# Side-chain replacements in a minibinder against ribosomal RNA small subunit methyltransferase D

The target was ribosomal RNA small subunit methyltransferase D from Gammaproteobacteria: MKRETCKHKSTAGIRIIGGSLKRSKIEVLNRVGLRPTPNRVRETLFNWLMPFIPGASILDCFAGSGALGLEALSRGAFTCTFVEQDPQIAKHIESNIERFELHTHANLLANDVFEIPDEVVIHADIIFADPPFHYGISQKFLTWVKDKVHQDSRLVIECGKHETLNLEGFEIIKELKTGIDSLHLLRPIS

The starting design was a 66-residue minibinder: LRRFRPRRAWVAVDADTGRRYEMFFEEDGTVKFYDIDSKEWLTYPREQVDLVEDDGLIIFRLRGRR

Predicted structure:
């Protein structure tokens, strides 16, 4: 007999916190391995980013639910490019973009982040990187991105609590530690 | 003064085909379009492209030749 799993409670915890889409529900694919950033952490992050968001071009490199990019757009970012290599997750992000009528301000690249053009990275003002924090992907991303960003960019990177990142080329502006991970706001060292 | 940015990514649509692009203005006077589906680049001198902005969206048409 095939068991059916019901996960109805999980959708109540993902809402846009501020901006023009405040309180809108983000529809999330119920999938093993998707872990949206908690609302409190997103609120803190966007308080940090408040000076940089208006008019910004956003790159959401490991988009997942799309919560970070959608929040940025709600708060006045100019555009967001979502990068998500899993086709089902990517289609789900596209569905949310359409529901929120954001298609004039958002594109989705269904790509491995490490295969996107350098031009997409160099034109980003705020870059979100919330990769799986196993397998050293956070460090791989930092090494890959450090020579591709413009001087005024801001990079938000998440890593596991026990991961030590080599931040060569960047300096920490803000840091938040949770029970299981660390969130860093970085800027390039010129 | 920091509201101006030297670089910016735009969502762009070809007026004739409806295809979607990432669009970039480059310092050399070109406009670059990255086709998000085919993953191919189009590059044109700025004067060969008609651009209209509507609420952050670029609608473009290549100027006809011949």
């Amino acid at each position: 007999m095939k068991r059916e799993t019901c996960k109805h409670k999980s959708t109540a915890g993902i809402r846009i916190i501020g901006g023009s889409l405040k309180r809108s529900k983000i529809e999330v694919l119920n999938r093993v391995g998707l872990r949206p950033t908690p609302n409190r952490v997103r609120e803190t992050l966007f308080n940090w980013l408040m000076p940089f968001i208006p008019g910004a071009s956003i790159l959401d490199c490991f988009a997942g639910s799309g919560a970070l990019g959608l929040e940025a757009l709600s708060r006045g970012a100019f555009t967001c490019t979502f990068v998500e290599q899993d086709p089902q997750i990517a289609k789900h992000i596209e569905s949310n973009i359409e529901r929120f009528e954001l298609h004039t301000h958002a594109n989705l690249l269904a790509n491995d982040v490490f295969e996107i053009p350098d031009e997409v990275v160099i034109h980003a003002d705020i870059i979100f990187a919330d990769p799986p924090f196993h397998y050293g992907i956070s460090q791989k991303f930092l090494t890959w991105v450090k020579d591709k960003v413009h001087q005024d960019s801001r990079l938000v990177i998440e890593c596991g609590k026990h991961e030590t990142l080599n931040l060569e080329g960047f300096e920490i502006i803000k840091e938040l530690k949770t029970g299981i991970d660390s969130l860093h706001l970085l800027r390039p060292i010129s | 003064l920091r509201r101006f940015r030297p670089r910016r990514a735009w969502v762009a649509v070809d007026a004739d085909t409806g295809r979607r692009y990432e669009m970039f203005f480059e310092e050399d006077g070109t406009v670059k379009f990255y086709d998000i589906d085919s993953k191919e680049w189009l590059t044109y001198p700025r004067e060969q492209v008609d651009l209209v902005e509507d609420d952050g969206l670029i609608i473009f048409r290549l100027r006809g030749r011949r």

The site covered target strands carrying Ser57, Thr79, Thr81 and Ala106 to Leu109, their adjoining loops, and a helix bearing Glu119, Val120, Ile122 and His123. The binder met it with several strands and an arginine-rich N-terminal loop. All structures and binding effects described here were computed, and would need confirmation by experiment. Each trial made one replacement in the best design so far, called the incumbent, and was judged against it.

## Trial 1: R20W

Arg20, on the binder's second strand, hydrogen-bonded to target Asn107 and to the backbone of His103 and Ala106. The R20W variant's predicted grip on the target was looser than before, and the starting design remained the incumbent.

The variant could not be placed reliably on the target. A likely reason for the loss was that tryptophan, with its single ring NH, cannot reproduce the fan of hydrogen bonds that arginine donates.

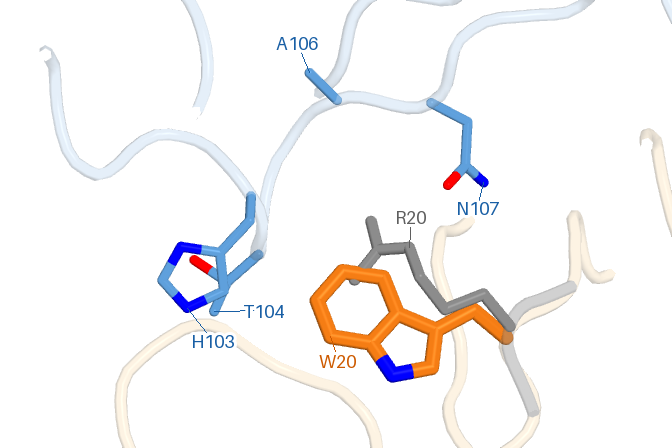
R20W overlaid on the earlier pose near target His103, Ala106 and Asn107, with the old side chain gray, the new one orange and target residues blue. These views use one predicted model apiece and draw its polar contacts as dashes; the text goes by what most predictions agree on, which may be fewer bonds.

## Trial 2: R7L

Arg7, in the binder's N-terminal loop, lay against Ile122 and His123 of the target helix. For the binder carrying R7L, the modelled association was disfavored relative to the incumbent, and the replacement was dropped.

No dependable binding geometry emerged. Leucine can pack, but it is shorter and uncharged, and the nearby target Asp125 may have made a long, positive side chain the better match.

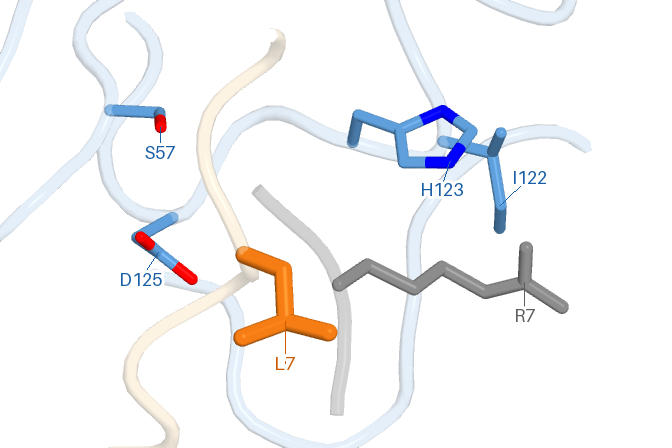
R7L superimposed on the earlier pose, with target Ser57, Ile122, His123 and Asp125.

## Trial 3: A9M

Ala9, in the same binder loop, used its backbone to hydrogen-bond with target Ser57 and Thr79. Once edited by A9M, the binder was predicted to bind far more strongly, and it became the incumbent.

Met9 kept those hydrogen bonds and added packing against Thr79, while binder Arg7 gained contact with target His150. The flexible, nonpolar methionine probably filled space that alanine had left empty, without disturbing the backbone.

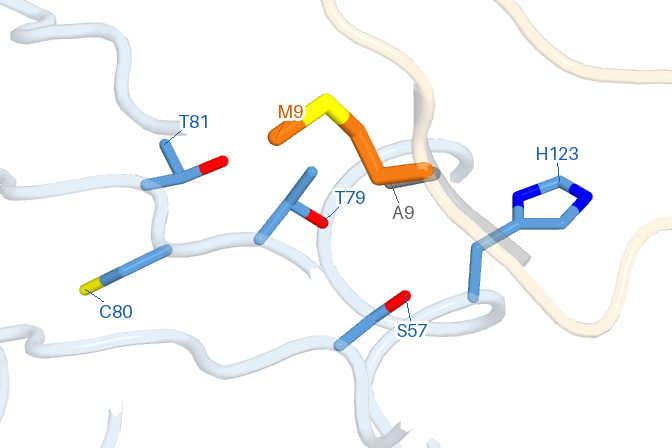
A9M among target Ser57, Thr79, Cys80, Thr81 and His123.

## Trial 4: E26H

Glu26, on the binder's second strand, only grazed target Glu119 and His123. The E26H replacement worsened computed binding by a large margin, so the A9M design stayed in place.

The variant's position on the target was uncertain, and the faint contacts of the original glutamate did not explain so large a loss.

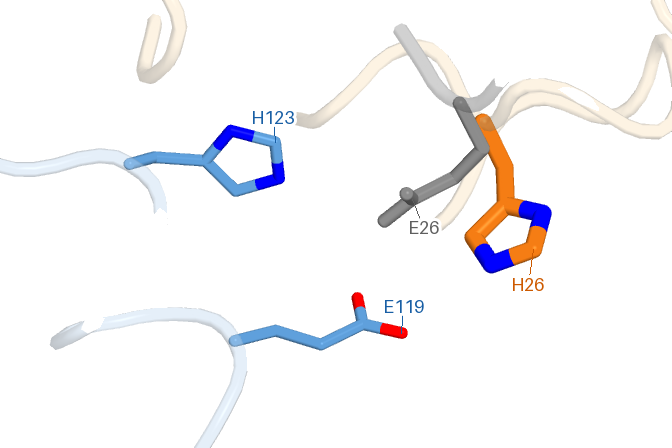
E26H beside target Glu119 and His123.

## Trial 5: R20M

This replacement put methionine in place of binder Arg20, the hydrogen-bond partner of target His103, Ala106 and Asn107. The R20M variant's modelled grip was far looser than the incumbent's, and it was set aside.

No trustworthy complex was obtained. Methionine retains much of arginine's length and flexibility, but its side chain donates no hydrogen bonds. Taken with R20W, this suggested that the position depended on arginine's polar tip, for which nonpolar bulk was a poor substitute.

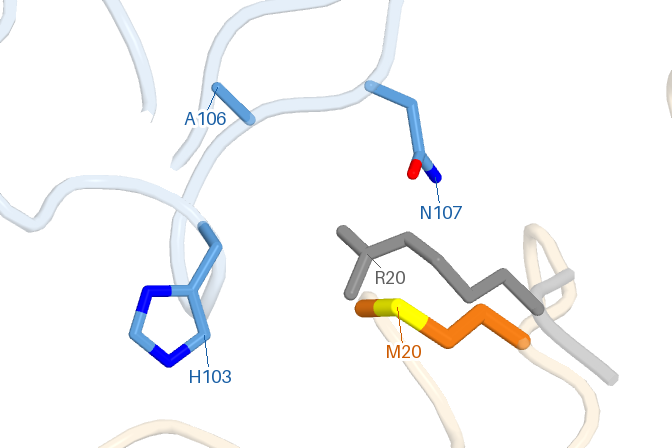
R20M overlaid on the earlier pose, with target His103, Ala106 and Asn107.

## Trial 6: W41M

Trp41, on the binder's fourth strand, rested on target Pro117 and Glu119. With W41M, the predicted association was favored over the incumbent's, and the replacement was carried forward alongside A9M.

Met41 touched the same residues. Binder Phe24 and Lys32 also picked up packing against Glu119 relative to the preceding incumbent. A slimmer, more pliable side chain may have covered the proline while letting its neighbors settle against the helix.

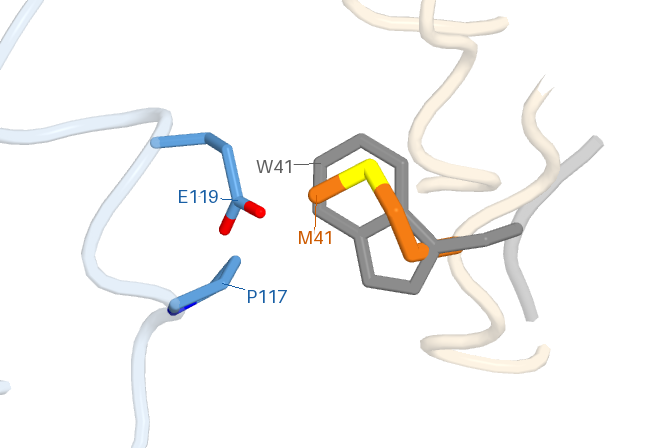
W41M next to target Pro117 and Glu119.

## Trial 7: M9W

Binder Met9 packed against target Thr79 and made backbone hydrogen bonds to Ser57 and Thr79. When edited by M9W, the binder was expected to bind far less strongly, and methionine was retained.

Trp9 hydrogen-bonded to Thr79 and spread across target Thr79, Cys80, Thr81, Ala106 and Asn107. However, the backbone hydrogen bonds at position 9 were gone, and binder Val11 lost its contact with Asn107. The rigid ring system seemed to have made room for itself by displacing the loop, so that touching more of the target came at the cost of the existing fit.

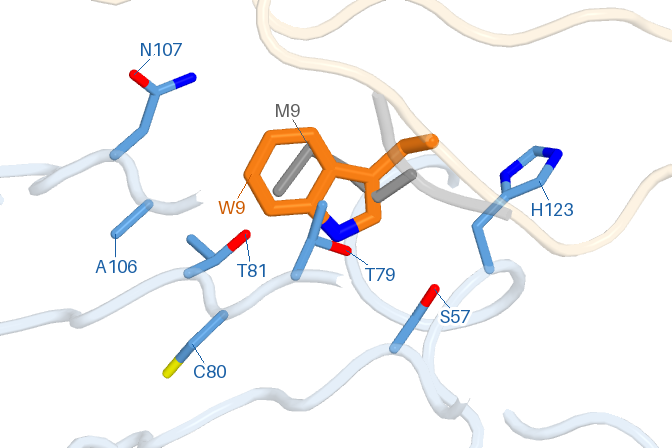
M9W with target Ser57, Thr79, Cys80, Thr81, Ala106 and Asn107.

## Trial 8: E22V

Glu22, on the binder's second strand, hydrogen-bonded to target Thr81 and lay against both Thr81 and Asn107. The E22V replacement improved predicted binding and joined A9M and W41M in the incumbent.

Val22 kept only the Asn107 contact. Elsewhere, binder Arg7 formed a salt bridge with target Asp125, and Met9 shifted its packing from target Thr79 to Ser57 and Val120. Valine suits a strand and avoids the cost of partly burying a charge. Those advantages, together with the rearranged contacts, may have outweighed the lost hydrogen bond.

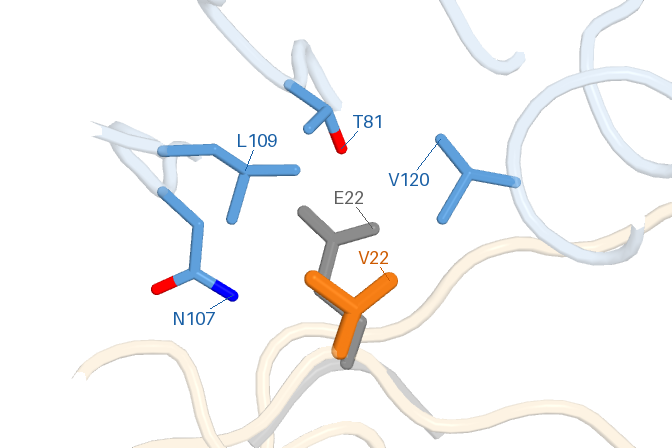
E22V near target Thr81, Asn107, Leu109 and Val120.

## Trial 9: D37E

Asp37 sat in a binder loop and had no persistent contact with the target. The D37E variant's computed grip was neither appreciably tighter nor looser than before, and the incumbent stood.

Glu37 found no lasting partner either. Lengthening an acidic side chain away from the interface presumably changed little that the target could sense.

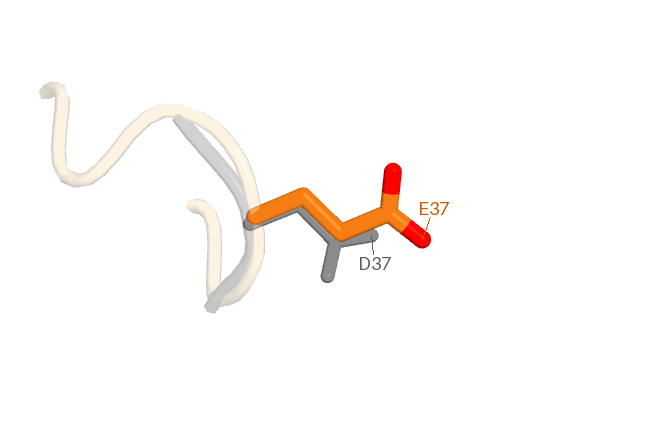
D37E, with no target residue near enough to be drawn.

## Trial 10: F24R

Phe24, on the binder's second strand, pressed against Glu119, Val120 and His123 of the target helix. For the binder carrying F24R, the modelled association was strongly disfavored, and phenylalanine stayed.

The variant's contacts could not be assigned with confidence. Although arginine might look like a partner for Glu119, the replacement probably removed a broad nonpolar face from the helix and brought a charge close to Val120.

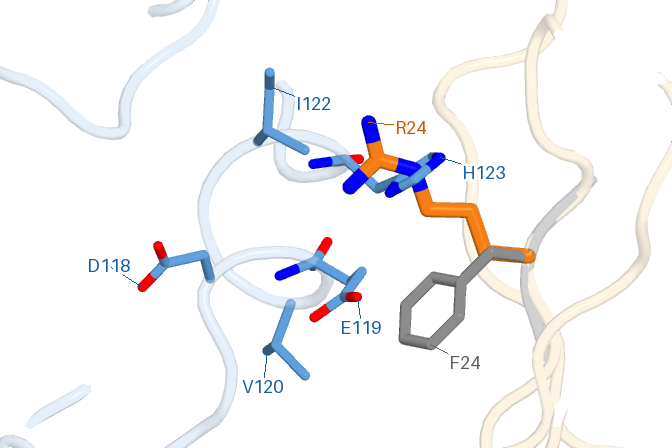
F24R superimposed on the earlier pose, with target Asp118, Glu119, Val120, Ile122 and His123.

## Trial 11: E26K

This replacement reversed the charge of binder Glu26, which skimmed target Glu119 and His123. Edited by E26K, the binder was predicted to bind about as strongly as the incumbent, and the replacement was not adopted.

Lys26 made the same marginal contacts and formed no salt bridge with Glu119. The two side chains were perhaps too exposed or too loosely associated for opposite charges to help.

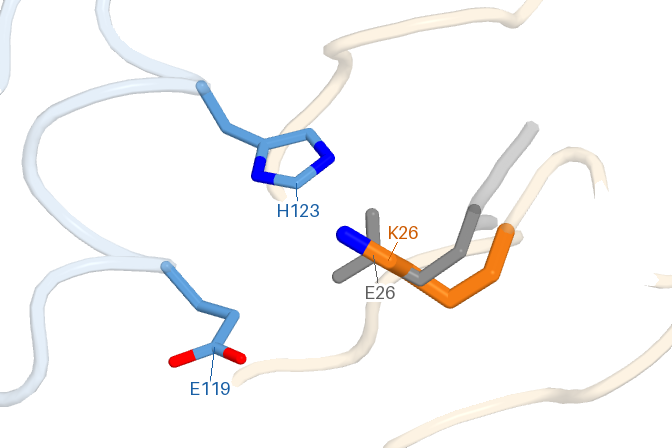
E26K beside target Glu119 and His123.

## Trial 12: F25K

Phe25, also on the binder's second strand, just brushed target His123. The F25K replacement left computed binding about where it was, and the incumbent was kept.

Lys25 remained at the fringe of His123. In the binder's N-terminal loop, Arg5 gained a hydrogen bond to the backbone of target Phe52 and packing against Phe52 and Gly55. Meanwhile, binder Arg7 lost its links to target Asp125 and His150, and binder Arg8 left target Phe78. These gains and losses may have offset one another, or simply reflected a mobile loop.

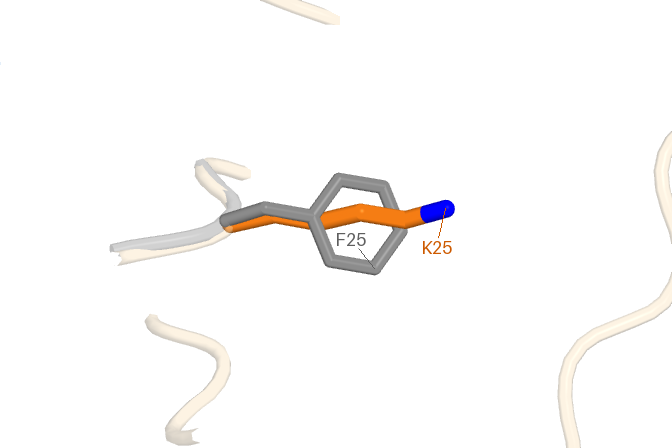
F25K, with no target residue within drawing range.

## Trial 13: E26L

Here a nonpolar leucine replaced binder Glu26, at the margin of target Glu119 and His123. The E26L variant's predicted grip was much the same as before, so glutamate remained.

Leu26 lightly touched only His123, and binder Arg7 gained a hydrogen bond to target His150 without evident benefit. Since acidic, basic and nonpolar residues fared alike, loss of charge was an unlikely explanation for the E26H result. That trial had used an earlier incumbent, and its cause remained unresolved.

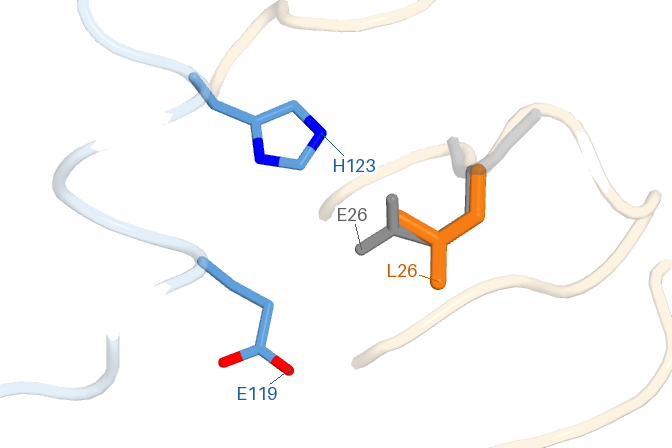
E26L near target Glu119 and His123.

## Trial 14: R3I

Arg3, near the binder's N-terminus, made only glancing contact with target Phe52 and Asp125. With R3I, the modelled association was on par with the incumbent's, and the replacement was not carried forward.

Ile3 had no sustained contact with the target, while the backbone of binder Arg8 gained a hydrogen bond to target Ser57. Unlike Arg7, this peripheral arginine appeared to contribute little.

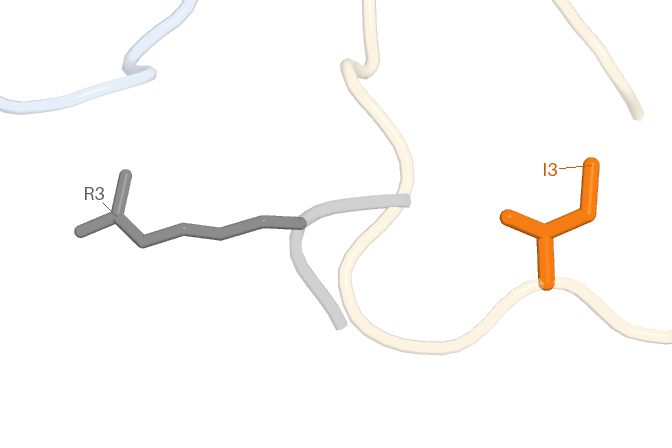
R3I, with the old binder overlaid on the new pose and no target residue close enough to show.

## Trial 15: V22Y

Val22, on the binder's second strand, sat against target Asn107. When edited by V22Y, the binder was expected to bind far less strongly, and valine was retained.

The variant had no well-defined placement on the target. Tyrosine was probably too large and rigid for a space that had accommodated glutamate and suited valine better.

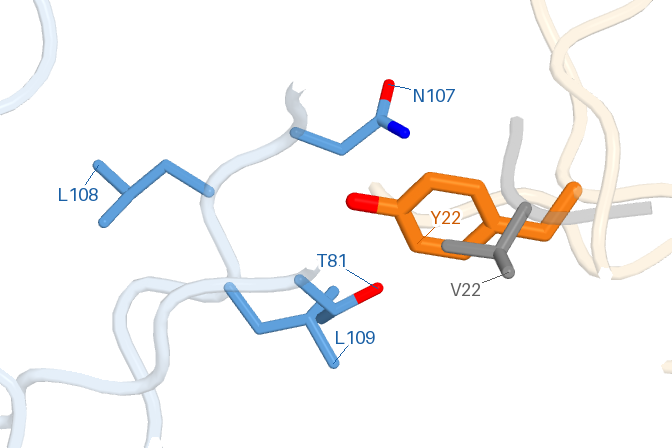
V22Y overlaid on the earlier pose, with target Thr81, Asn107, Leu108 and Leu109.

## The design with A9M, E22V and W41M

The best design overall combined A9M, E22V and W41M. It was predicted to bind far more strongly than the start, and its interface was modelled with confidence.

Its sequence was: LRRFRPRRMWVAVDADTGRRYVMFFEEDGTVKFYDIDSKEMLTYPREQVDLVEDDGLIIFRLRGRR

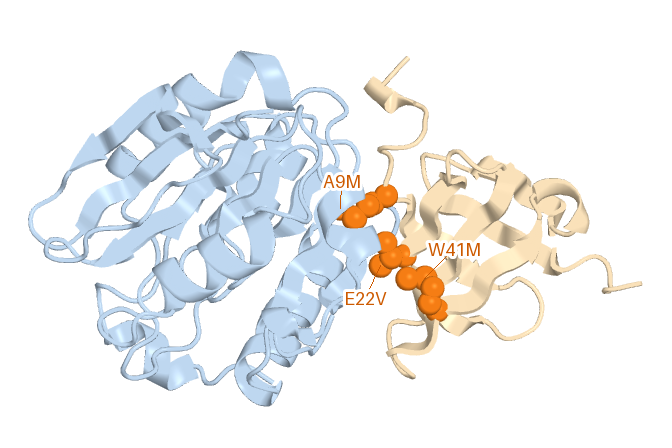
The whole final complex, with the target pale blue, the binder pale orange and the side chains of Met9, Val22 and Met41 as orange spheres.

## What the predictions favored for this target

Along the target strands, the predictions favored preserved hydrogen bonds and side chains of moderate size. Binder position 9 did best with methionine, which kept its backbone bonded to target Ser57 and Thr79 and, in the final model, reached Val120, His123 and Ala124. Alanine appeared too small there and tryptophan too bulky. Position 20 favored arginine, bonded to target Asn107 and the nearby backbone, while position 22 favored compact valine over glutamate or tyrosine.

Around the target helix, the preferred binder residues were aromatic Phe24, flexible Met41 against target Pro117 and Glu119, and positively charged Arg7 near target Asp125. Binder Trp10, Val11, Lys32, Tyr34 and Ile36 also lined the interface, but their preferences went untested.

Binder positions 3, 25, 26 and 37 touched the target little or not at all and offered no predicted gain, although histidine at 26 was costly for unknown reasons. The other replacements the predictions argued against were those that removed arginine from 7 or 20, exchanged the ring at 24 for arginine, or put a large aromatic side chain at 9 or 22.